The target, an ECF-subfamily RNA polymerase sigma-70 factor from Streptomycetaceae (possibly one domain of it): METSTTGDRIPAEAVQILEALLNSDEPVHRALLAQIPHLRVTGRCTCSCASIDFGLDRSLVPAAAPSGNPVAEATVVDADGEPVGGVLVFAYDGYLSNLEVYAWGDDQISHLPSPDRLH

The starting binder, a 125-residue nanobody numbered sequentially rather than by an antibody scheme: QVQLQESGGGLVQPGGSLRLSCAASGFTDGGYAMGWFRQAPGKEREFVAASAFNSELPNYADSVKGRFTISTDNAKNTVYLQMNSLNSGDTAVYYCAAQPFSSSVLRLVDSYDYWGQGTQVTVSS

Modelled complex:
Amino acid sequence: METSTTGDRIPAEAVQILEALLNSDEPVHRALLAQIPHLRVTGRCTCSCASIDFGLDRSLVPAAAPSGNPVAEATVVDADGEPVGGVLVFAYDGYLSNLEVYAWGDDQISHLPSPDRLH
Amino acid sequence: QVQLQESGGGLVQPGGSLRLSCAASGFTDGGYAMGWFRQAPGKEREFVAASAFNSELPNYADSVKGRFTISTDNAKNTVYLQMNSLNSGDTAVYYCAAQPFSSSVLRLVDSYDYWGQGTQVTVSS
């Protein structure tokens, strides 16, 4: 009996967030950007929030240089520009690991924000 | 397991400053939020400040904005609360708290799983 452990491709919304937050001249961000096409979903938050865990085949793309976490972050704003939460991008051993979405209000953020809400 | 230890409380005159520290142990990496809450006599515990650990994007209660600053030293797993321009309304027991991102709501007392014992801050004229 065969077994398959491949995760689903990451959502387009997650790709857009990662590209928006990692689009800089820093060598660490450039190396992490190159990993995005290889990412698969390996887990999700148990709490209905929009956070995603990633995995990838590390043989397909080089590691980024060591950096502290989070490797990128942004504030999530509402339609009036008020802070309602945040996003954090984590990398371990030089590879993208997860995208965390948290809230400052009374309720979790349950859907990935569009990039134009990230400040 | 996760343990939090506050220090730095004390008696201070109005307009003065204090720096609170919260040493955390039992966390291994980022992926936690750390917060400061306070409780004055006869009042409910209220939010003061919070940040995802090692984030540069903290959030503050309106009553302390511009006067208090939360920061972290990730090498020491320590969270600080720098408290400036203190007034009598800031007198309270201050608590350090932590949560993994499992609840992902950072201003709510009930979202925090781990608490320190508290440190008294008294602002007297």

The site is a set of strands and their neighboring loops. The nanobody's CDR2 lies against target Glu73, Ala74 and Leu88, while CDR3 covers target Glu100, Tyr102 and the loop around Trp104. All structures and binding outcomes here are computed, and none has been tested experimentally. Each candidate makes a few swaps in the binder and is compared with the working design, the best one so far.

The first candidate combines p.Gly30Asp, p.Gly31Asn and p.Val105Pro. Both CDR1 glycines only graze target Phe90, and Val105 in CDR3 rests on target Asp106 and Gln108. The result is a predicted gain, and this becomes the working design. Asp30 and Asn31 both touch target Phe90 and hydrogen-bond to Tyr92, Asp30 through its backbone, and Asn31 also bonds to target Asn98. Pro105 lies on target Gly105 and Asp106. Binder Arg107 gains a backbone bond to target Trp104, while binder Ser104 loses contacts. Better anchoring of CDR1 may help, though no swap is isolated.

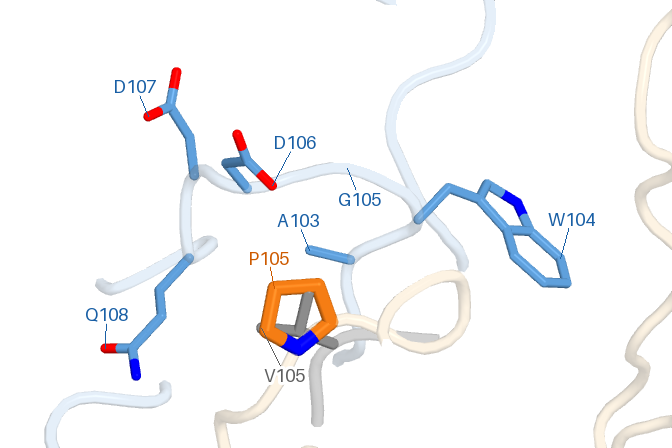
The p.Val105Pro swap beside target Gly105, Asp106 and Gln108, with the old side chain gray, the new one orange and target residues blue. Here and below, any dashes link polar atoms that lie close in one sampled model; the discussion ignores those that don't recur across predictions.

Next come p.Ala52Leu, p.Pro105Trp and p.Leu106Tyr. Ala52 in CDR2 touches target Leu88, and Pro105 sits against the target's loop. Leu106 rests on target Tyr102 and Trp104, pairing its backbone with Ala103 and Trp104. Computed binding goes down sharply, and no reliable pose emerges. Every swap adds bulk at an existing contact, so crowding is plausible.

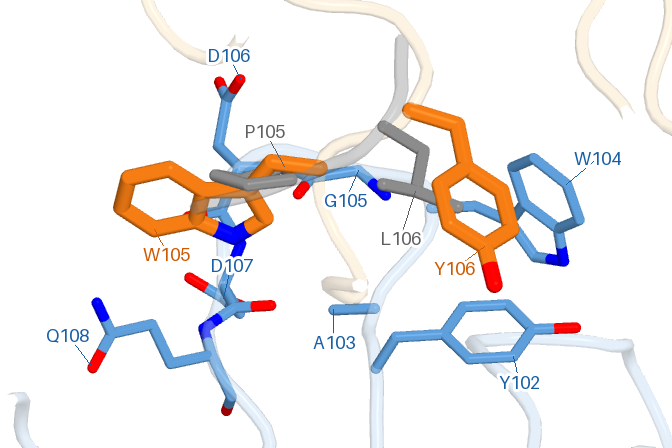
The p.Pro105Trp and p.Leu106Tyr swaps, laid onto the earlier pose near target Tyr102, Trp104 and Asp106.

Another candidate carries p.Asn54Tyr, p.Phe101Tyr and p.Leu108Phe. Asn54 hydrogen-bonds to the backbone of target Asn69, Phe101 nestles among target Leu88, Glu100 and Tyr102, and Leu108 skims target Asp106. It scores far below the working design, with its placement uncertain. A hydroxyl added to the binder's ring at 101 might be hard to accommodate, but either other swap could be responsible.

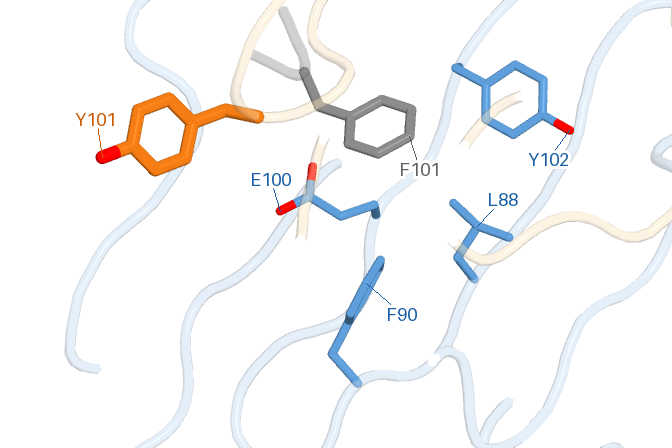
The p.Phe101Tyr swap, overlaid on the earlier pose among target Leu88, Phe90, Glu100 and Tyr102.

With p.Ala52Leu, p.Ser55Lys and p.Leu108Tyr, the changes fall on the alanine against target Leu88, a serine hydrogen-bonded to target Glu73, and the leucine skimming target Asp106. The model finds this candidate much less likely to bind and cannot place it with confidence. Lysine complements glutamate in charge, but may be too long to replace serine's close bond.

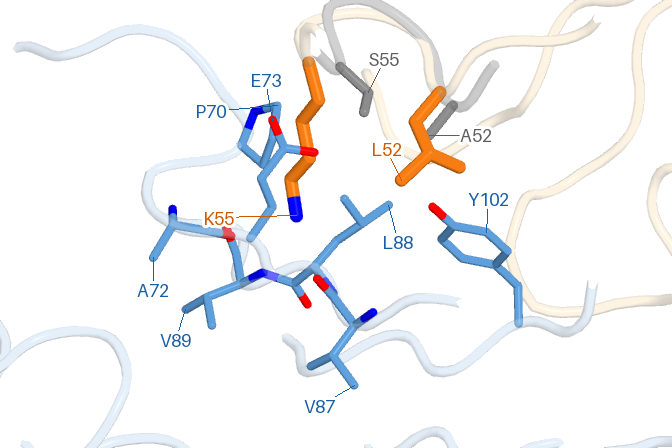
The p.Ala52Leu and p.Ser55Lys swaps, set on the earlier pose near target Glu73 and Leu88.

The swaps p.Asp29Ile, p.Ala52Trp and p.Asn54Gln alter residues that touch target Tyr92, Leu88 and Asn69, respectively. A large predicted loss follows, without a dependable pose. Each candidate with a large residue at binder position 52 has fared badly so far, which suggests little room there.

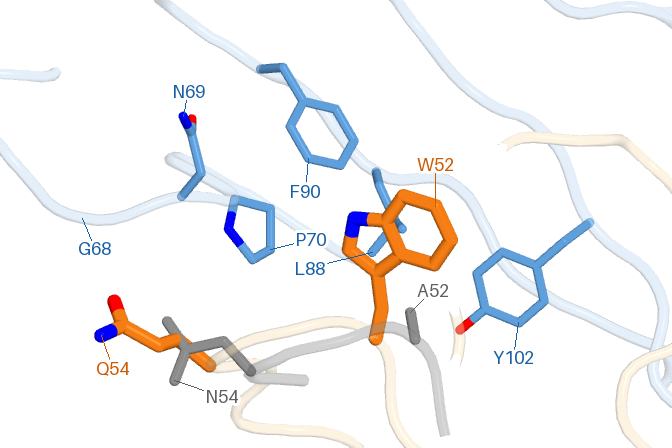
The p.Ala52Trp and p.Asn54Gln swaps near target Asn69, Pro70 and Leu88.

Now p.Phe101Tyr is paired with p.Ser103Tyr. Phe101 occupies its patch by target Leu88, while Ser103 touches target Cys47 and Cys49 and bonds through its backbone to Gln108. Computed binding falls steeply, and the pose is unresolved. The added hydroxyl at 101 is again a suspect, though the new ring at 103 could also disturb CDR3.

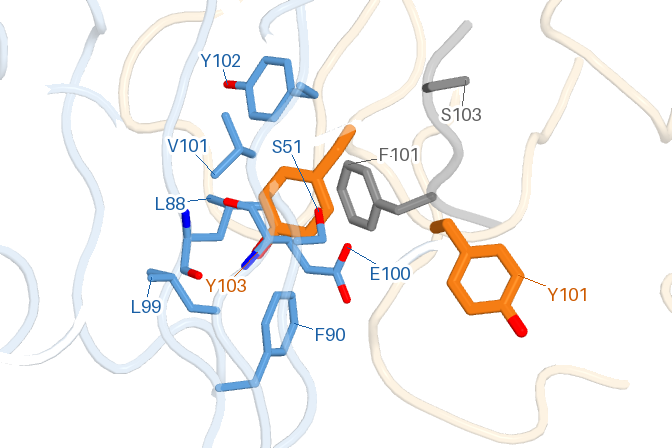
The p.Ser103Tyr and p.Phe101Tyr swaps, laid onto the earlier pose near target Leu88, Glu100 and Tyr102.

The following candidate has p.Ser51Leu, p.Glu56Asn and p.Ser103Val. Ser51 brushes target Trp104, Glu56 bonds through its backbone to the like-charged target Glu73, and Ser103 lies by the target cysteines. It scores well below the working design and has no trustworthy pose. Removing a charge repulsion is evidently not enough here, and the contacts do not identify a cause.

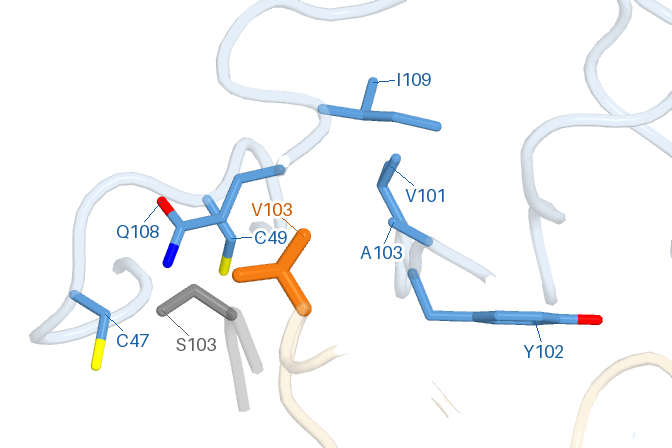
The p.Ser103Val swap, overlaid on the earlier pose beside target Cys47, Cys49 and Gln108.

Then come p.Leu57Asn, p.Arg107Met and p.Leu108Asn. Leu57 covers target Glu73 and Ala74, Arg107 lies against target Trp104 and bonds to its backbone, and Leu108 is peripheral. The predicted loss is large, leaving the binder's position in doubt. Asparagine may be a poor substitute for leucine's nonpolar surface at 57, and methionine may sit less well against the tryptophan.

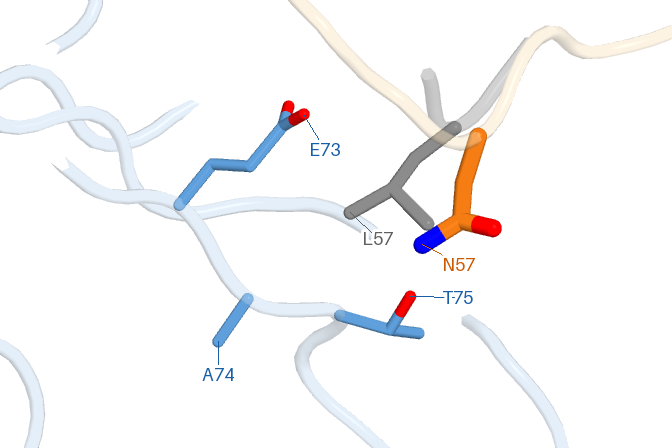
The p.Leu57Asn swap, set on the earlier pose next to target Glu73, Ala74 and Thr75.

The pair p.Ser102Arg and p.Leu108Ala changes CDR3 residues that do little at the interface: Ser102 has no lasting contact, and Leu108 just reaches target Asp106. Computed binding goes up, and both swaps join the working design. Arg102 extends along target Cys45, Cys49 and Ser51 and forms salt bridges with Asp53 and Glu100. Ala108 makes no regular contact, and CDR1 loses its bonds to target Tyr92. A long, positive side chain reaching an acidic patch is the likeliest explanation.

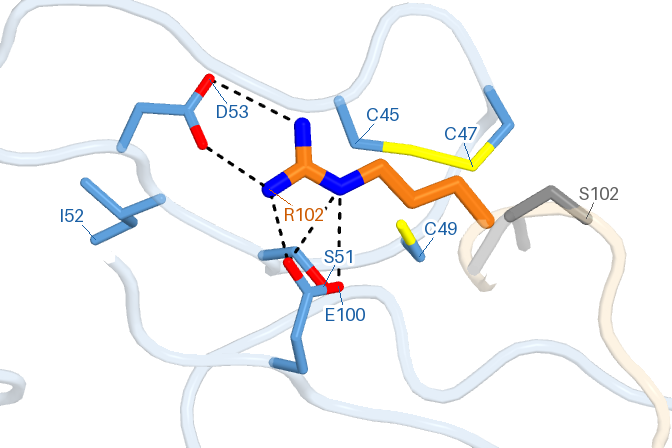
The p.Ser102Arg swap among target Cys45, Cys49, Ser51, Asp53 and Glu100.

On that background come p.Ala52Pro, p.Ser103Arg and p.Ser104Gly. Ala52 still touches target Leu88, Ser103 now has no persistent partner, and Ser104 bonds to the backbone of target Ala103. This candidate is more likely to bind, by the model, and becomes the working design. Pro52 meets both target Leu88 and Tyr102, while neither Arg103 nor Gly104 holds a contact. CDR1 regains its bonds to target Tyr92, and binder Phe101 trades target Tyr102 for Phe90. Compact proline may fill a small nonpolar space, although the CDR3 swaps could help through loop shape.

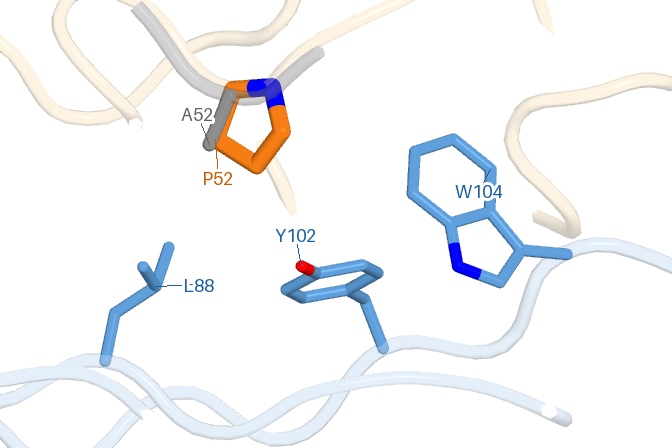
The p.Ala52Pro swap beside target Leu88, Tyr102 and Trp104.

The next set is p.Pro52Gln, p.Pro58Trp and p.Arg102Tyr. Pro52 rests on target Leu88 and Tyr102, Pro58 grazes target Trp104, and Arg102 holds the salt bridges. Predicted binding drops a long way, and no convincing pose remains. Tyrosine cannot supply arginine's charge, and glutamine may be too large at 52.

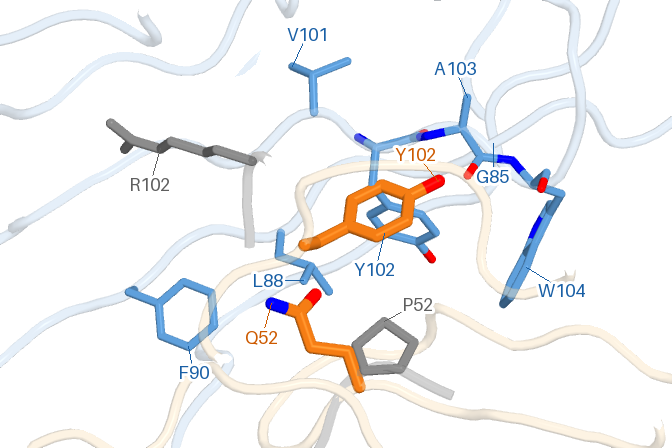
The p.Arg102Tyr and p.Pro52Gln swaps, laid onto the earlier pose near target Leu88, Phe90 and Tyr102.

In p.Asn54Gly, p.Glu56Arg and p.Ala108Lys, the old residues are the asparagine bonded to target Asn69, the glutamate bonded to target Glu73, and an alanine without a partner. Computed binding is essentially unchanged, so the working design stays. Gly54 loses its hydrogen bond, Arg56 keeps the backbone bond without forming a salt bridge, and Lys108 touches target Asp106. Binder Asp30 picks up a bond to target Asn69, so small gains and losses may cancel.

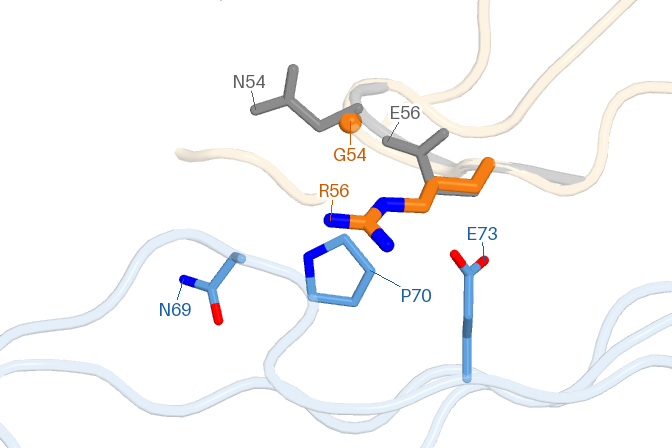
The p.Asn54Gly and p.Glu56Arg swaps near target Asn69, Pro70 and Glu73.

A candidate with p.Asp29Tyr and p.Asn54Gln changes the residues touching target Tyr92 and Asn69. It scores below the working design. Tyr29 finds no stable contact, and Gln54 only brushes target Asn69 and Pro70. Binder Asp30 and Asn31 lose contacts too. Since the previous candidate gives up the bond at 54 with no net cost, a loosened CDR1 is the more likely cause.

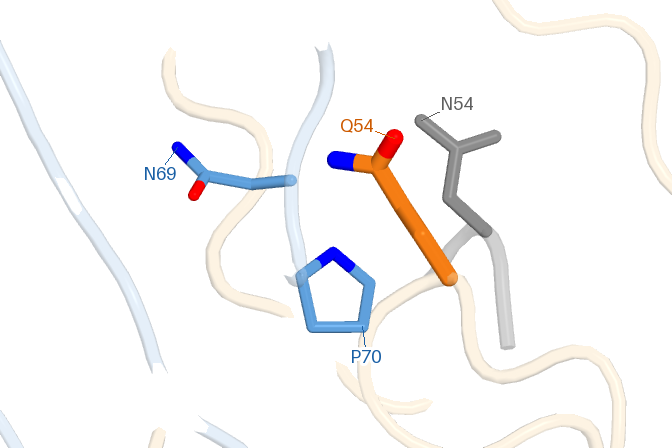
The p.Asn54Gln swap beside target Asn69 and Pro70.

The swaps p.Asp29Glu, p.Leu57Ile and p.Arg102Ser affect the contacts with target Tyr92, with Glu73 and Ala74, and with the acidic patch. The outcome is a large predicted loss. Ile57 keeps leucine's partners, but Ser102 merely skims target Glu100 and Val101. Glu29 loses hold of target Tyr92, and binder Asn31 loses its hydrogen bonds. The missing salt bridges and weaker CDR1 contacts probably both matter.

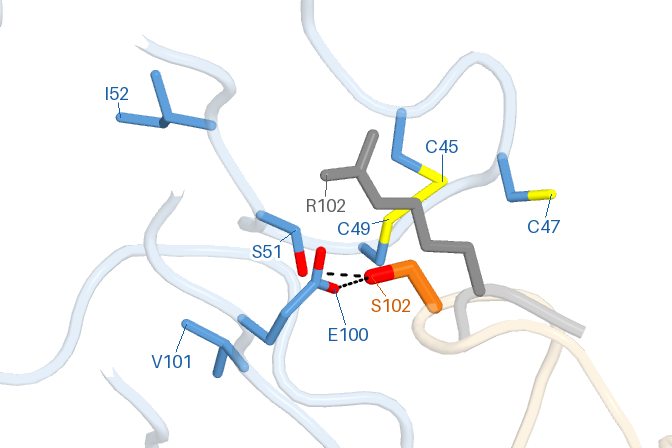
The p.Arg102Ser swap near target Cys45, Cys49, Ser51 and Glu100.

Another candidate joins p.Pro52Ala, p.Glu56Gly and p.Arg102Ser, changing the proline on target Leu88 and Tyr102, the glutamate by target Glu73, and the salt-bridging arginine. By the model it is far less likely to bind, and its pose is unreliable. It undoes swaps from earlier predicted gains, and glycine may also make CDR2 too flexible.

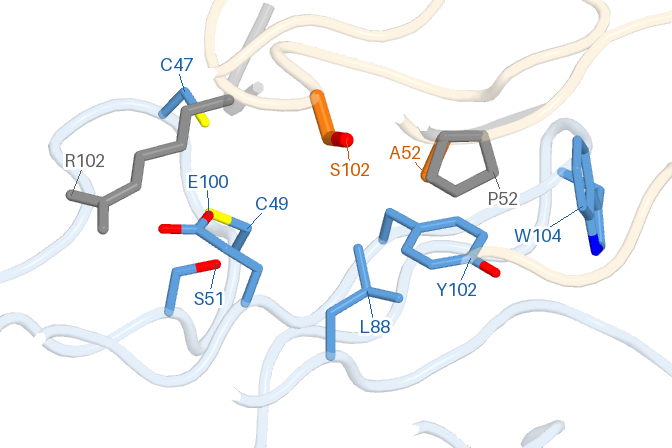
The p.Arg102Ser and p.Pro52Ala swaps, overlaid on the earlier pose near target Cys49, Leu88, Glu100 and Tyr102.

With p.Glu56Asp, p.Arg102Gln and p.Leu106Ala, the old contacts are the backbone bond to target Glu73, the salt bridges, and leucine's hold on target Tyr102, Ala103 and Trp104. Computed binding goes down markedly, and the pose shifts. Asp56 keeps its bond, while Gln102 hydrogen-bonds to target Glu100 and touches Leu88 and Tyr102. Ala106 still meets both aromatic residues but loses the backbone bond to target Trp104. Binder Leu57 gains contacts as CDR1 loses hydrogen bonds. Neutral glutamine seems unable to replace arginine's charge, though the smaller residue at 106 may contribute.

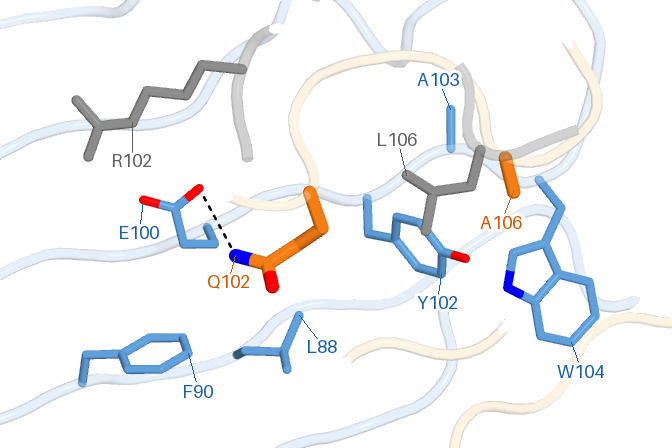
The p.Arg102Gln and p.Leu106Ala swaps, with the old binder laid onto the new pose near target Glu100, Tyr102 and Trp104.

The best design overall carries p.Gly30Asp, p.Gly31Asn, p.Ala52Pro, p.Ser102Arg, p.Ser103Arg, p.Ser104Gly, p.Val105Pro and p.Leu108Ala. It scores far above the start, with a confidently predicted interface.

Its sequence: QVQLQESGGGLVQPGGSLRLSCAASGFTDDNYAMGWFRQAPGKEREFVAASPFNSELPNYADSVKGRFTISTDNAKNTVYLQMNSLNSGDTAVYYCAAQPFRRGPLRAVDSYDYWGQGTQVTVSS

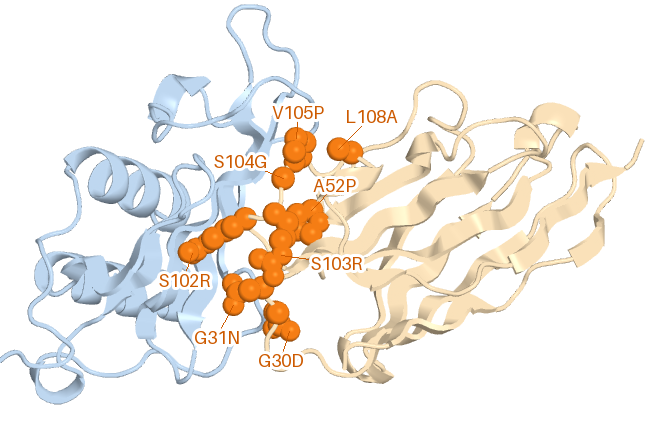
The whole final complex, with the target pale blue, the binder pale orange and side chains that differ from the start as orange spheres.

Against this target, the predictions favor a long, positive side chain at binder position 102, where arginine reaches target Asp53 and Glu100. They favor a compact nonpolar residue at 52 and phenylalanine at 101, both against target Leu88. In CDR1, the small polar run of Asp29, Asp30 and Asn31 suits the surface around target Phe90, Tyr92 and Asn98. Binder Ser55 supplies a hydrogen bond to target Glu73, with nonpolar Leu57 alongside, while binder Leu106 and Arg107 hold target Trp104 through both packing and backbone bonds. Binder positions 54, 56 and 108 appear to tolerate some change.

The predictions argue against large side chains at 52, tyrosine at 101, replacing Asp29, and giving up the charge at 102. Because every candidate changes several residues at once, these preferences remain inferences from recurring patterns.